# Changing an antibody Fv against a nuclear transport factor 2 family protein

The target is a nuclear transport factor 2 family protein from Sphingomonas.

Target sequence: MRGNMSHAGMFEQYMAAFNAGDADRYARFYAPQIRFRNGASTELVGPAAIVDYYRSFAGRMSRVIEVRAVAWGERAFAAALASRFTVLADKVPFGGGMLGAGDRVHLESMALYELDGAQFARIEATTLTRRIERREETSQ

Starting Fv, numbered sequentially along its heavy chain (HC) and light chain (LC): VH: EVQLVESGGDLVKPGGSLKLSCAASRFTFSTYAMSWVRQTPDKRLEWVATIYQDESNTYYPDSVKGRFTISRDNAKNTLYLQMSSLRSEDTAMYYCARQRQMVMDYWGQGTSVTVSS VL: DVVMTQTPLSLPVSLGDQASISCRSSQSYVDEFGFSMLHWYLQKPGQSPKVLMYKVNERASGVSDRFSGSGSGTDFTLKISRVEAEDLGVYFCSQAYNGRTTFGAGTKLELK

This is the structural model for those sequences.
């Protein structure tokens, strides 16, 4: 019970820092040799690589993650996540297409977080669904 | 601009060994994953090895697994490839490459390895 | 094991032509956005490869907007709207997955 409560507080703080775009704060939750995999093709090691990955979107997209459900374990937990990206610039390349300012990308994903003390040693996530919402659909 | 300079290529007989080096500069070497890629005489590219910032986290294709060892010295900004049990099919130009977000965004000029009897 | 198939292997052109190069993968790999980790490299004569295009359609720094990429799933295309002499060389597609990279056999873009 106590381990789960401690992990819940940590995860809330991590998500708050992540959603605020505060890399100095959210990166402190990463172990020095954290392994990060998001989808089969994205594999990153270490806090700097993860921060660089998310900063590569800075100025073009913002991201907010909503935690929908969590399954707590002692040394790991899994979360169901809903992510909303808001496109901030025009002519943003997007997987064979192009996005413009005001477009949104909605992801539903599952993520496993493995712990080493109060830090994440591994994060592994996969996207279940993706939906693109164009600005004209939004403003109507 | 990122700079990668390979060295140590040579003519070697089958069954021999060779150690390649790649000197890295003009970027923070210790924060990037690094790879070796070879170009065979038919001009095909083949990924050979990747090492992450964690020096023990390494990946190899089956074609070289058990014969090649990638390593790095972050204090010296140097990447290595130790090759053993060399075969004629290992003849290639060997490139050092930096990985960023699973892309090989900078490549060296290569060092030539010839395995011939 | 992933197999990357490029067609054509040789593409003779005249300067000013449009050019189109196909890449097909045996398996689909995507990042968290659903972007295929499908990249393009150009090796000009006498040079080492250089990254040309990231994640299907994101041009690398300094790459002309004459280059465009498209595709999804397992089928991808690189297009050049007007071929210039500086575009000649060998084009390689690749897919990155699980710490590994697989390259296509290359397409040689050359003058007729």
């Amino acid at each position: 019970m106590r381990g789960n409560m401690s992990h819940a507080g940590m995860f809330e703080q991590y998500m708050a820092a992540f959603n605020a775009g505060d890399a100095d704060r959210y990166a402190r939750f990463y172990a020095p040799q954290i392994r990060f995999r998001n989808g089969a093709s994205t594999e990153l090691v270490g806090p700097a690589a993860i921060v660089d990955y998310y900063r590569s979107f800075a100025g073009r997209m913002s991201r907010v993650i909503e935690v929908r459900a969590v399954a707590w374990g002692e040394r790991a937990f899994a979360a169901a996540l809903a992510s909303r990206f808001t496109v901030l610039a025009d002519k943003v390349p997007f997987g064979g297409g192009m996005l413009g300012a005001g477009d949104r990308v909605h992801l539903e994903s599952m993520a496993l977080y493995e712990l080493d003390g109060a830090q994440f040693a591994r994060i592994e996530a996969t996207t279940l669904t993706r939906r693109i919402e164009r600005r004209e659909e939004t403003s109507q | 601009e990122v700079q990668l300079v390979e060295s140590g290529g040579d003519l070697v007989k089958p069954g021999g060994s060779l150690k390649l080096s790649c000197a890295a500069s003009r970027f923070t070497f210790s924060t990037y994953a690094m790879s070796w890629v070879r170009q065979t005489p038919d001009k095909r590219l083949e990924w050979v090895a990747t090492i992450y910032q964690d020096e023990s986290n390494t990946y190899y294709p089956d074609s070289v697994k058990g014969r090649f060892t990638i390593s790095r010295d972050n204090a010296k900004n140097t990447l290595y490839l130790q090759m053993s049990s060399l075969r004629s099919e290992d003849t290639a130009m060997y490139y050092c490459a930096r990985q960023r977000q699973m892309v090989m965004d900078y490549w060296g000029q290569g060092t030539s390895v010839t395995v011939s009897s | 094991d992933v197999v990357m198939t490029q067609t054509p292997l040789s593409l003779p052109v005249s300067l000013g032509d449009q050019a189109s190069i196909s890449c097909r993968s045996s398996q689909s790999y995507v990042d968290e956005f659903g972007f295929s980790m499908l990249h393009w490299y150009l090796q000009k004569p006498g040079q080492s490869p250089k990254v040309l295009m990231y994640k299907v359609n994101e041009r690398a720094s300094g790459v002309s907007d004459r280059f465009s990429g498209s595709g999804s799933g397992t089928d991808f295309t690189l297009k050049i709207s007007r071929v210039e002499a500086e575009d000649l060389g060998v084009y390689f597609c690749s897919q990155a997955y699980n710490g590994r990279t697989t390259f296509g056999a290359g397409t040689k873009l050359e003058l007729k």

Every structure and binding outcome here is computed, not measured.

## HC Q53Y

What happens when Gln53 in CDR-H2 becomes tyrosine?

The design ranks far below the start. HC Gln53 lies against target Val45 and hydrogen-bonds to its backbone, and a rigid ring may be unable to copy that fit. The variant has no reliable pose to confirm this.

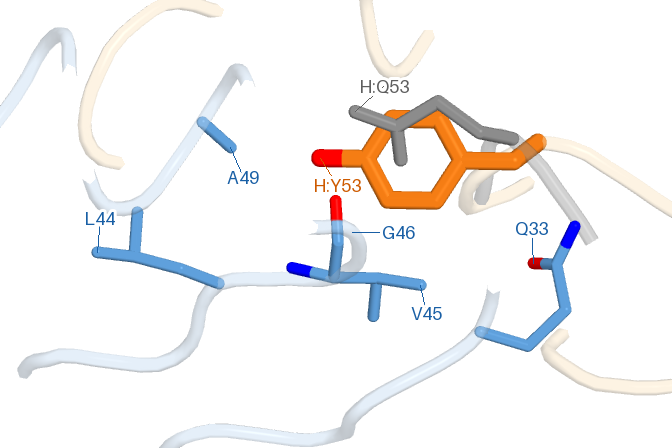
HC Q53Y laid onto the earlier pose near target Gln33 and Val45, with the old side chain gray, the new one orange and target residues blue. These views use one predicted model apiece and draw its polar contacts as dashes; the text follows the consensus of the predictions, so the two can differ.

## LC Y29H and N98D

How does histidine in CDR-L1 fare alongside aspartate in CDR-L3?

Predicted binding is essentially unchanged, so the start remains the best design so far. LC His29 loses the tyrosine's contact with target Ala40. LC Asp98 keeps the asparagine's backbone hydrogen bond to Ala40 and adds a salt bridge to target Arg37. The gain and loss may cancel.

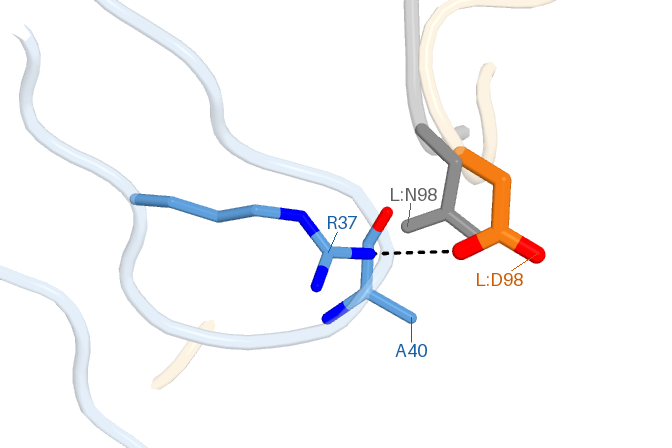
LC N98D beside target Arg37 and Ala40, with the old binder laid onto the new pose.

## LC Y29S and E32P

What if CDR-L1 takes both a serine and a proline?

The modelled interaction gets much weaker, and the binder cannot be placed with confidence. Originally, LC Tyr29 touches target Ala40, while LC Glu32 hydrogen-bonds to target Asn38 and forms a salt bridge with target Arg63. Proline removes that charge and restricts the backbone, though neither change can be blamed alone.

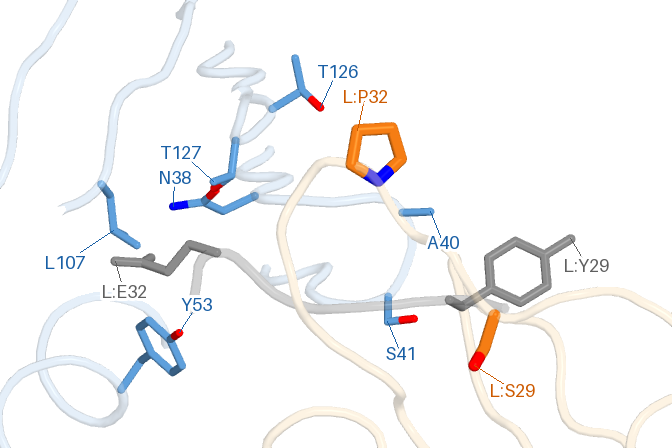
LC Y29S and E32P laid onto the earlier pose near target Asn38, Ala40 and Leu107.

## HC Q53V

Can valine stand in for HC Gln53?

Predicted binding is reduced, with no dependable pose. Valine is hydrophobic like target Val45, but its side chain cannot replace glutamine's hydrogen bond to that residue's backbone, a plausible cost.

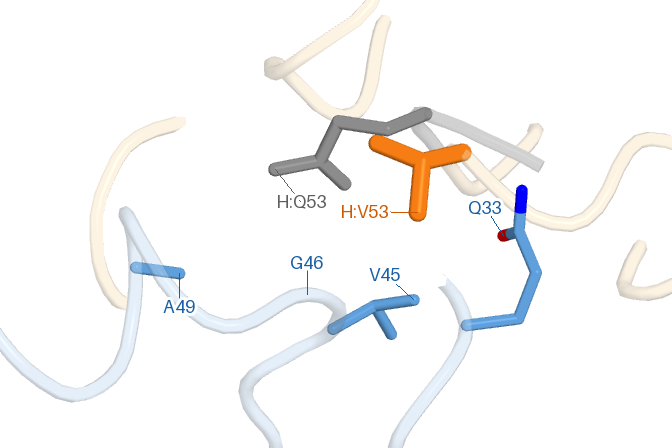
HC Q53V near target Gln33, Val45 and Gly46.

## HC D54S

What does serine do in place of Asp54 in CDR-H2?

It ranks far lower. HC Asp54 rests against target Gln33 and hydrogen-bonds to it through its own backbone. Serine could in principle keep that bond, and its pose is uncertain, so the contacts do not explain so large a drop.

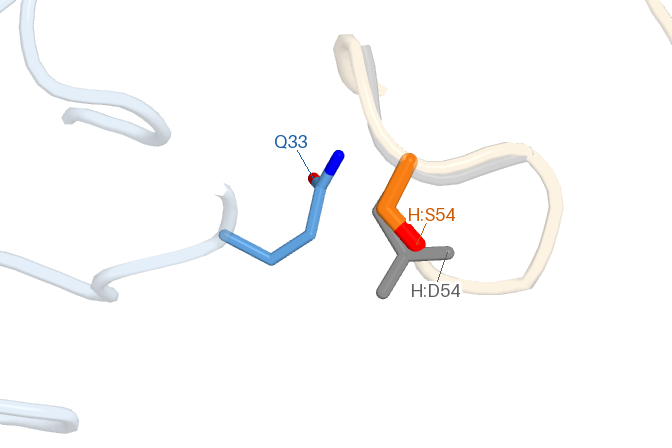
HC D54S laid onto the earlier pose beside target Gln33.

## HC Q53S

How does a small polar side chain perform at HC position 53?

The modelled interaction gets weaker. The pose shifts, and HC Ser53 hydrogen-bonds to target Arg35 and Glu43 instead of Val45. HC Tyr52 also leaves Val45, and HC Tyr59 loses its bond to Glu43, although other contacts form. Since tyrosine, valine and serine all rank lower, glutamine's combination of reach and amide group probably matters.

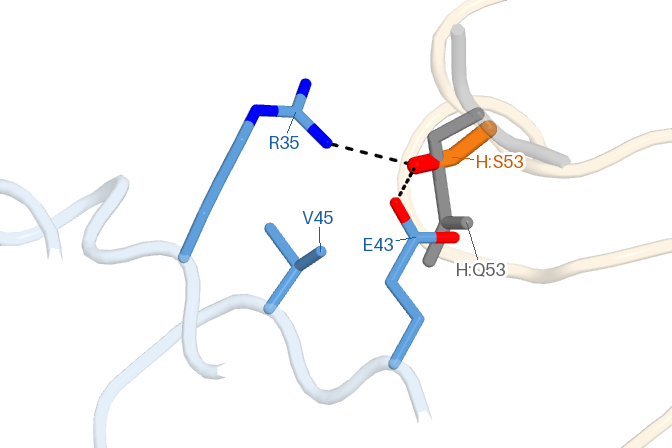
HC Q53S with target Arg35, Glu43 and Val45, the old binder laid onto the new pose.

## HC Q53Y and Y59N

What follows when CDR-H2 gains one tyrosine and gives up another?

Predicted binding is sharply reduced, and no trustworthy pose emerges. The changes remove both the glutamine that bonds to target Val45 and the tyrosine that bonds to target Arg35 and Glu43. Q53Y alone already ranks far lower, so the effect of Y59N is unclear.

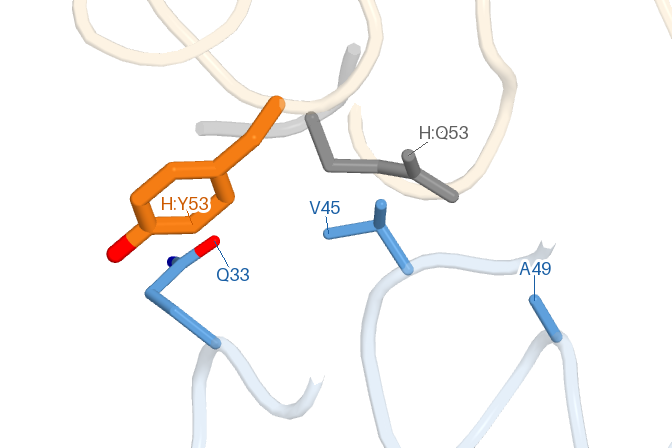
HC Q53Y laid onto the earlier pose near target Gln33, Val45 and Ala49.

## LC D31K and F35Y

How does CDR-L1 respond to a reversed charge and an added hydroxyl?

This design ranks far below the start, which is still the best design so far. In the starting complex, LC Asp31 only grazes target Asn38, Ser41, Thr42 and Tyr53, while LC Phe35 lies against target Phe94. Lysine's length and charge, or tyrosine's hydroxyl, might disturb this region, but the new pose is unreliable and the two effects cannot be separated.

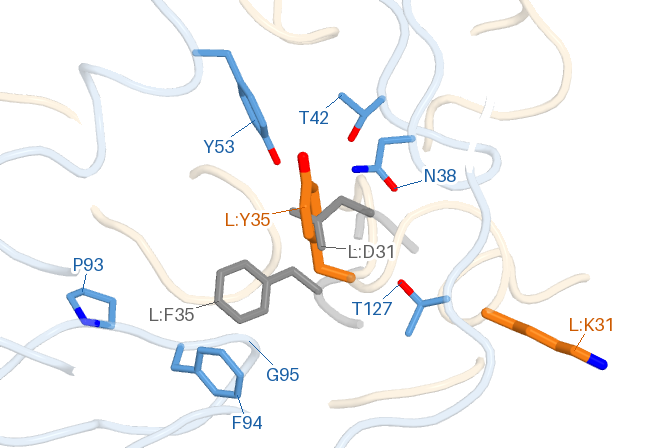
LC D31K and F35Y laid onto the earlier pose near target Asn38, Tyr53 and Phe94.

## HC N57I

What comes of replacing Asn57 in CDR-H2 with isoleucine?

Predicted binding is improved, making this the best design so far. The asparagine hardly reaches target Arg35 and Val45, whereas HC Ile57 settles against Arg35. Arginine has a hydrocarbon stem beneath its charged tip, which may suit a hydrophobic neighbour. HC Gln101 also gains a hydrogen bond to the backbone of target Asp52.

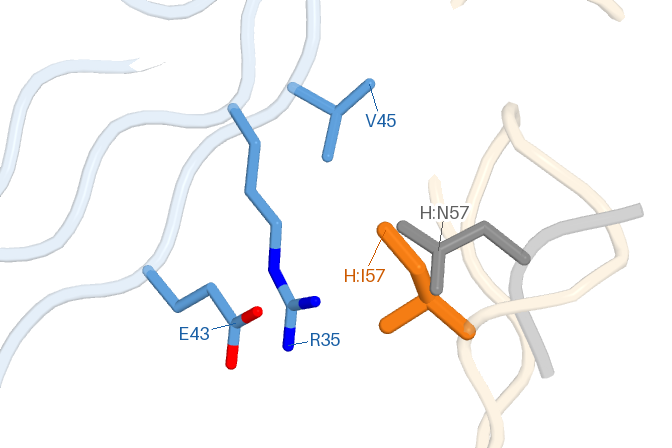
HC N57I beside target Arg35, Glu43 and Val45.

## HC E55P

With HC N57I carried forward, what does proline do in the same loop?

The design ranks lower. Neither glutamate nor proline here touches the target steadily, but contacts elsewhere rearrange: HC Gln101 loses its hydrogen bond to target Ser56, while LC Phe33 gains contact with target Leu107. Proline may act indirectly by altering the loop's shape.

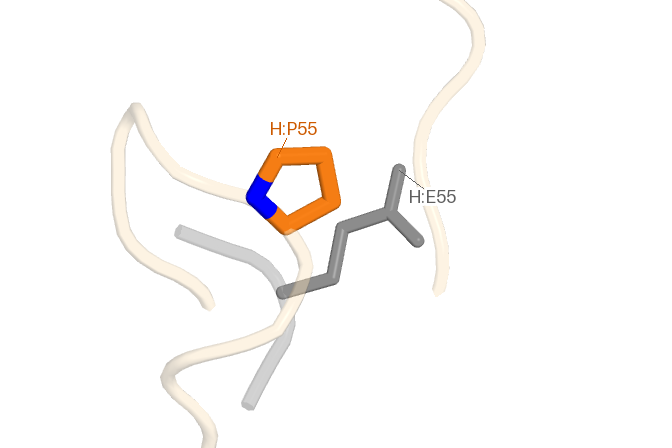
HC E55P, with no target residue close enough to be drawn.

## LC D31Y

What is the effect of tyrosine at position 31 of CDR-L1?

The modelled interaction becomes far weaker, leaving the pose in doubt. In the best design so far, LC Asp31 touches and hydrogen-bonds to target Tyr53. A short acidic side chain may fit where a larger one cannot, which also agrees with the design containing D31K.

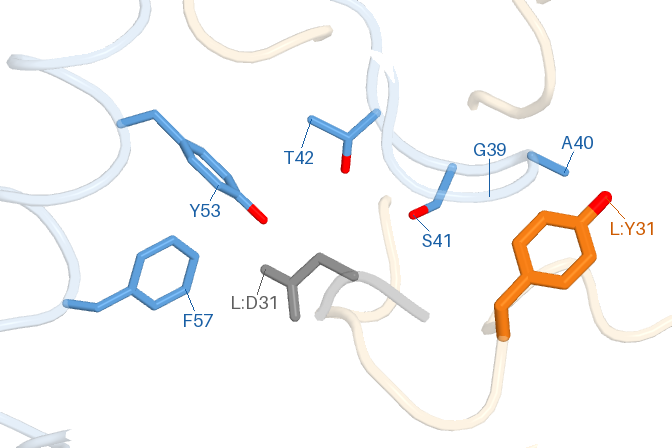
LC D31Y laid onto the earlier pose near target Ser41, Thr42 and Tyr53.

## LC N57F and N98R

What if asparagines in CDR-L2 and CDR-L3 become phenylalanine and arginine?

The pair ranks higher and joins HC N57I in the best design so far. LC Phe57 gives up hydrogen bonds to target Arg60 and the Lys91 backbone, keeps contact with Pro93 and adds Met98, both reasonable partners for a nonpolar ring.

Where LC Asn98 meets only target Ala40, Arg98 stretches along target Arg37, Ala40, Ser41 and Glu43 and hydrogen-bonds to the backbone of Gly39, Ala40 and Ser41. These contacts may offset the nearby positive charge of Arg37. Either change, or both, could account for the gain.

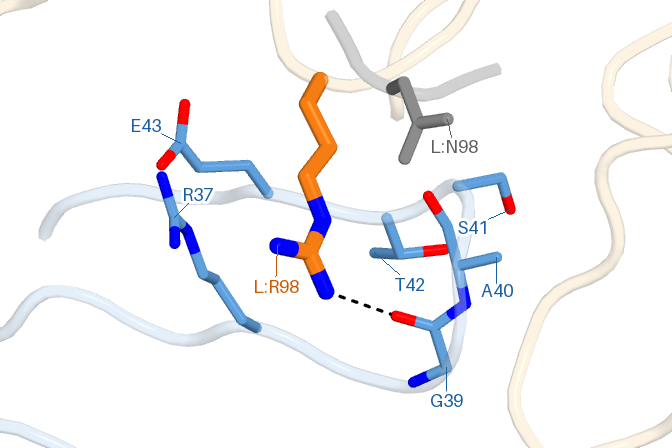
LC N98R beside target Arg37, Gly39, Ala40, Ser41 and Glu43.

## LC R98K

How does lysine compare with the new arginine in CDR-L3?

Predicted binding is reduced, so arginine stays. LC Lys98 remains near the like charge of target Arg37 but loses the arginine's packing and hydrogen bonds. Arginine's broad guanidinium group, with its several donors, therefore seems to matter more than charge alone.

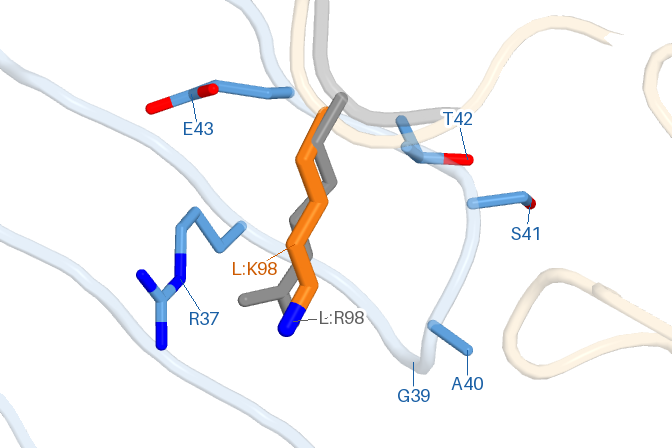
LC R98K near target Arg37, Gly39 and Ala40.

## LC F35D

What happens when Phe35 in CDR-L1 becomes aspartate?

The modelled interaction gets stronger, and the change is kept. LC Phe35 lies against target Phe57, Pro93 and Phe94. LC Asp35 retains the Phe94 contact, touches target Gly95 and hydrogen-bonds to the backbone of Gly95 and Gly96. Glycines leave their backbone accessible, and a carboxylate accepting hydrogen bonds there may repay the lost ring contacts.

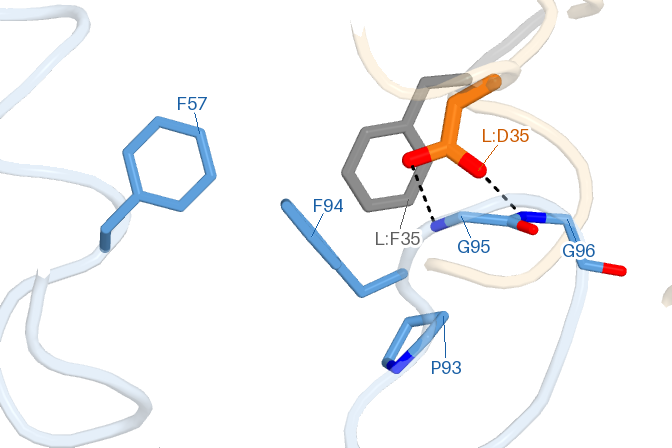
LC F35D with target Phe57, Pro93, Phe94, Gly95 and Gly96.

## HC N57I with LC F35D, N57F and N98R

The best design overall carries these four changes, ranks far above the start and has a confidently predicted interface.

Final sequence: VH: EVQLVESGGDLVKPGGSLKLSCAASRFTFSTYAMSWVRQTPDKRLEWVATIYQDESITYYPDSVKGRFTISRDNAKNTLYLQMSSLRSEDTAMYYCARQRQMVMDYWGQGTSVTVSS VL: DVVMTQTPLSLPVSLGDQASISCRSSQSYVDEFGDSMLHWYLQKPGQSPKVLMYKVFERASGVSDRFSGSGSGTDFTLKISRVEAEDLGVYFCSQAYRGRTTFGAGTKLELK

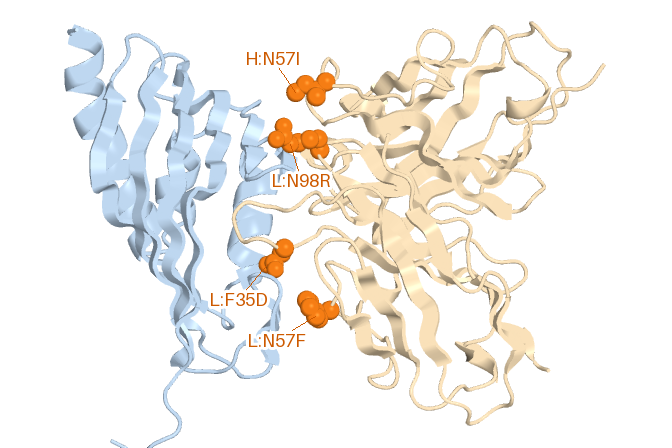
The whole final complex, with the target pale blue, the binder pale orange and side chains that differ from the start as orange spheres.

## What this target wants from a binder

The predictions favor hydrogen bonds to exposed target backbone: HC Gln53 at Val45, LC Asp35 at Gly95 and Gly96, and LC Arg98 along Gly39 to Ser41. They also favor hydrophobic HC Ile57 against target Arg35. LC Phe57 fits against target Pro93 and Met98, although it is tested only alongside LC Arg98.

The preferred designs keep aspartate at HC 54 and LC 31. They also retain HC Tyr59, the aromatic packing of LC Phe33, and salt bridges from HC Arg100, LC Glu32 and LC Glu58 to target Asp52, Arg63 and Arg60, respectively, though none of these is tested alone.

The predictions disfavor tyrosine, valine or serine at HC 53, serine at HC 54, proline at HC 55, tyrosine at LC 31 and lysine in place of LC Arg98.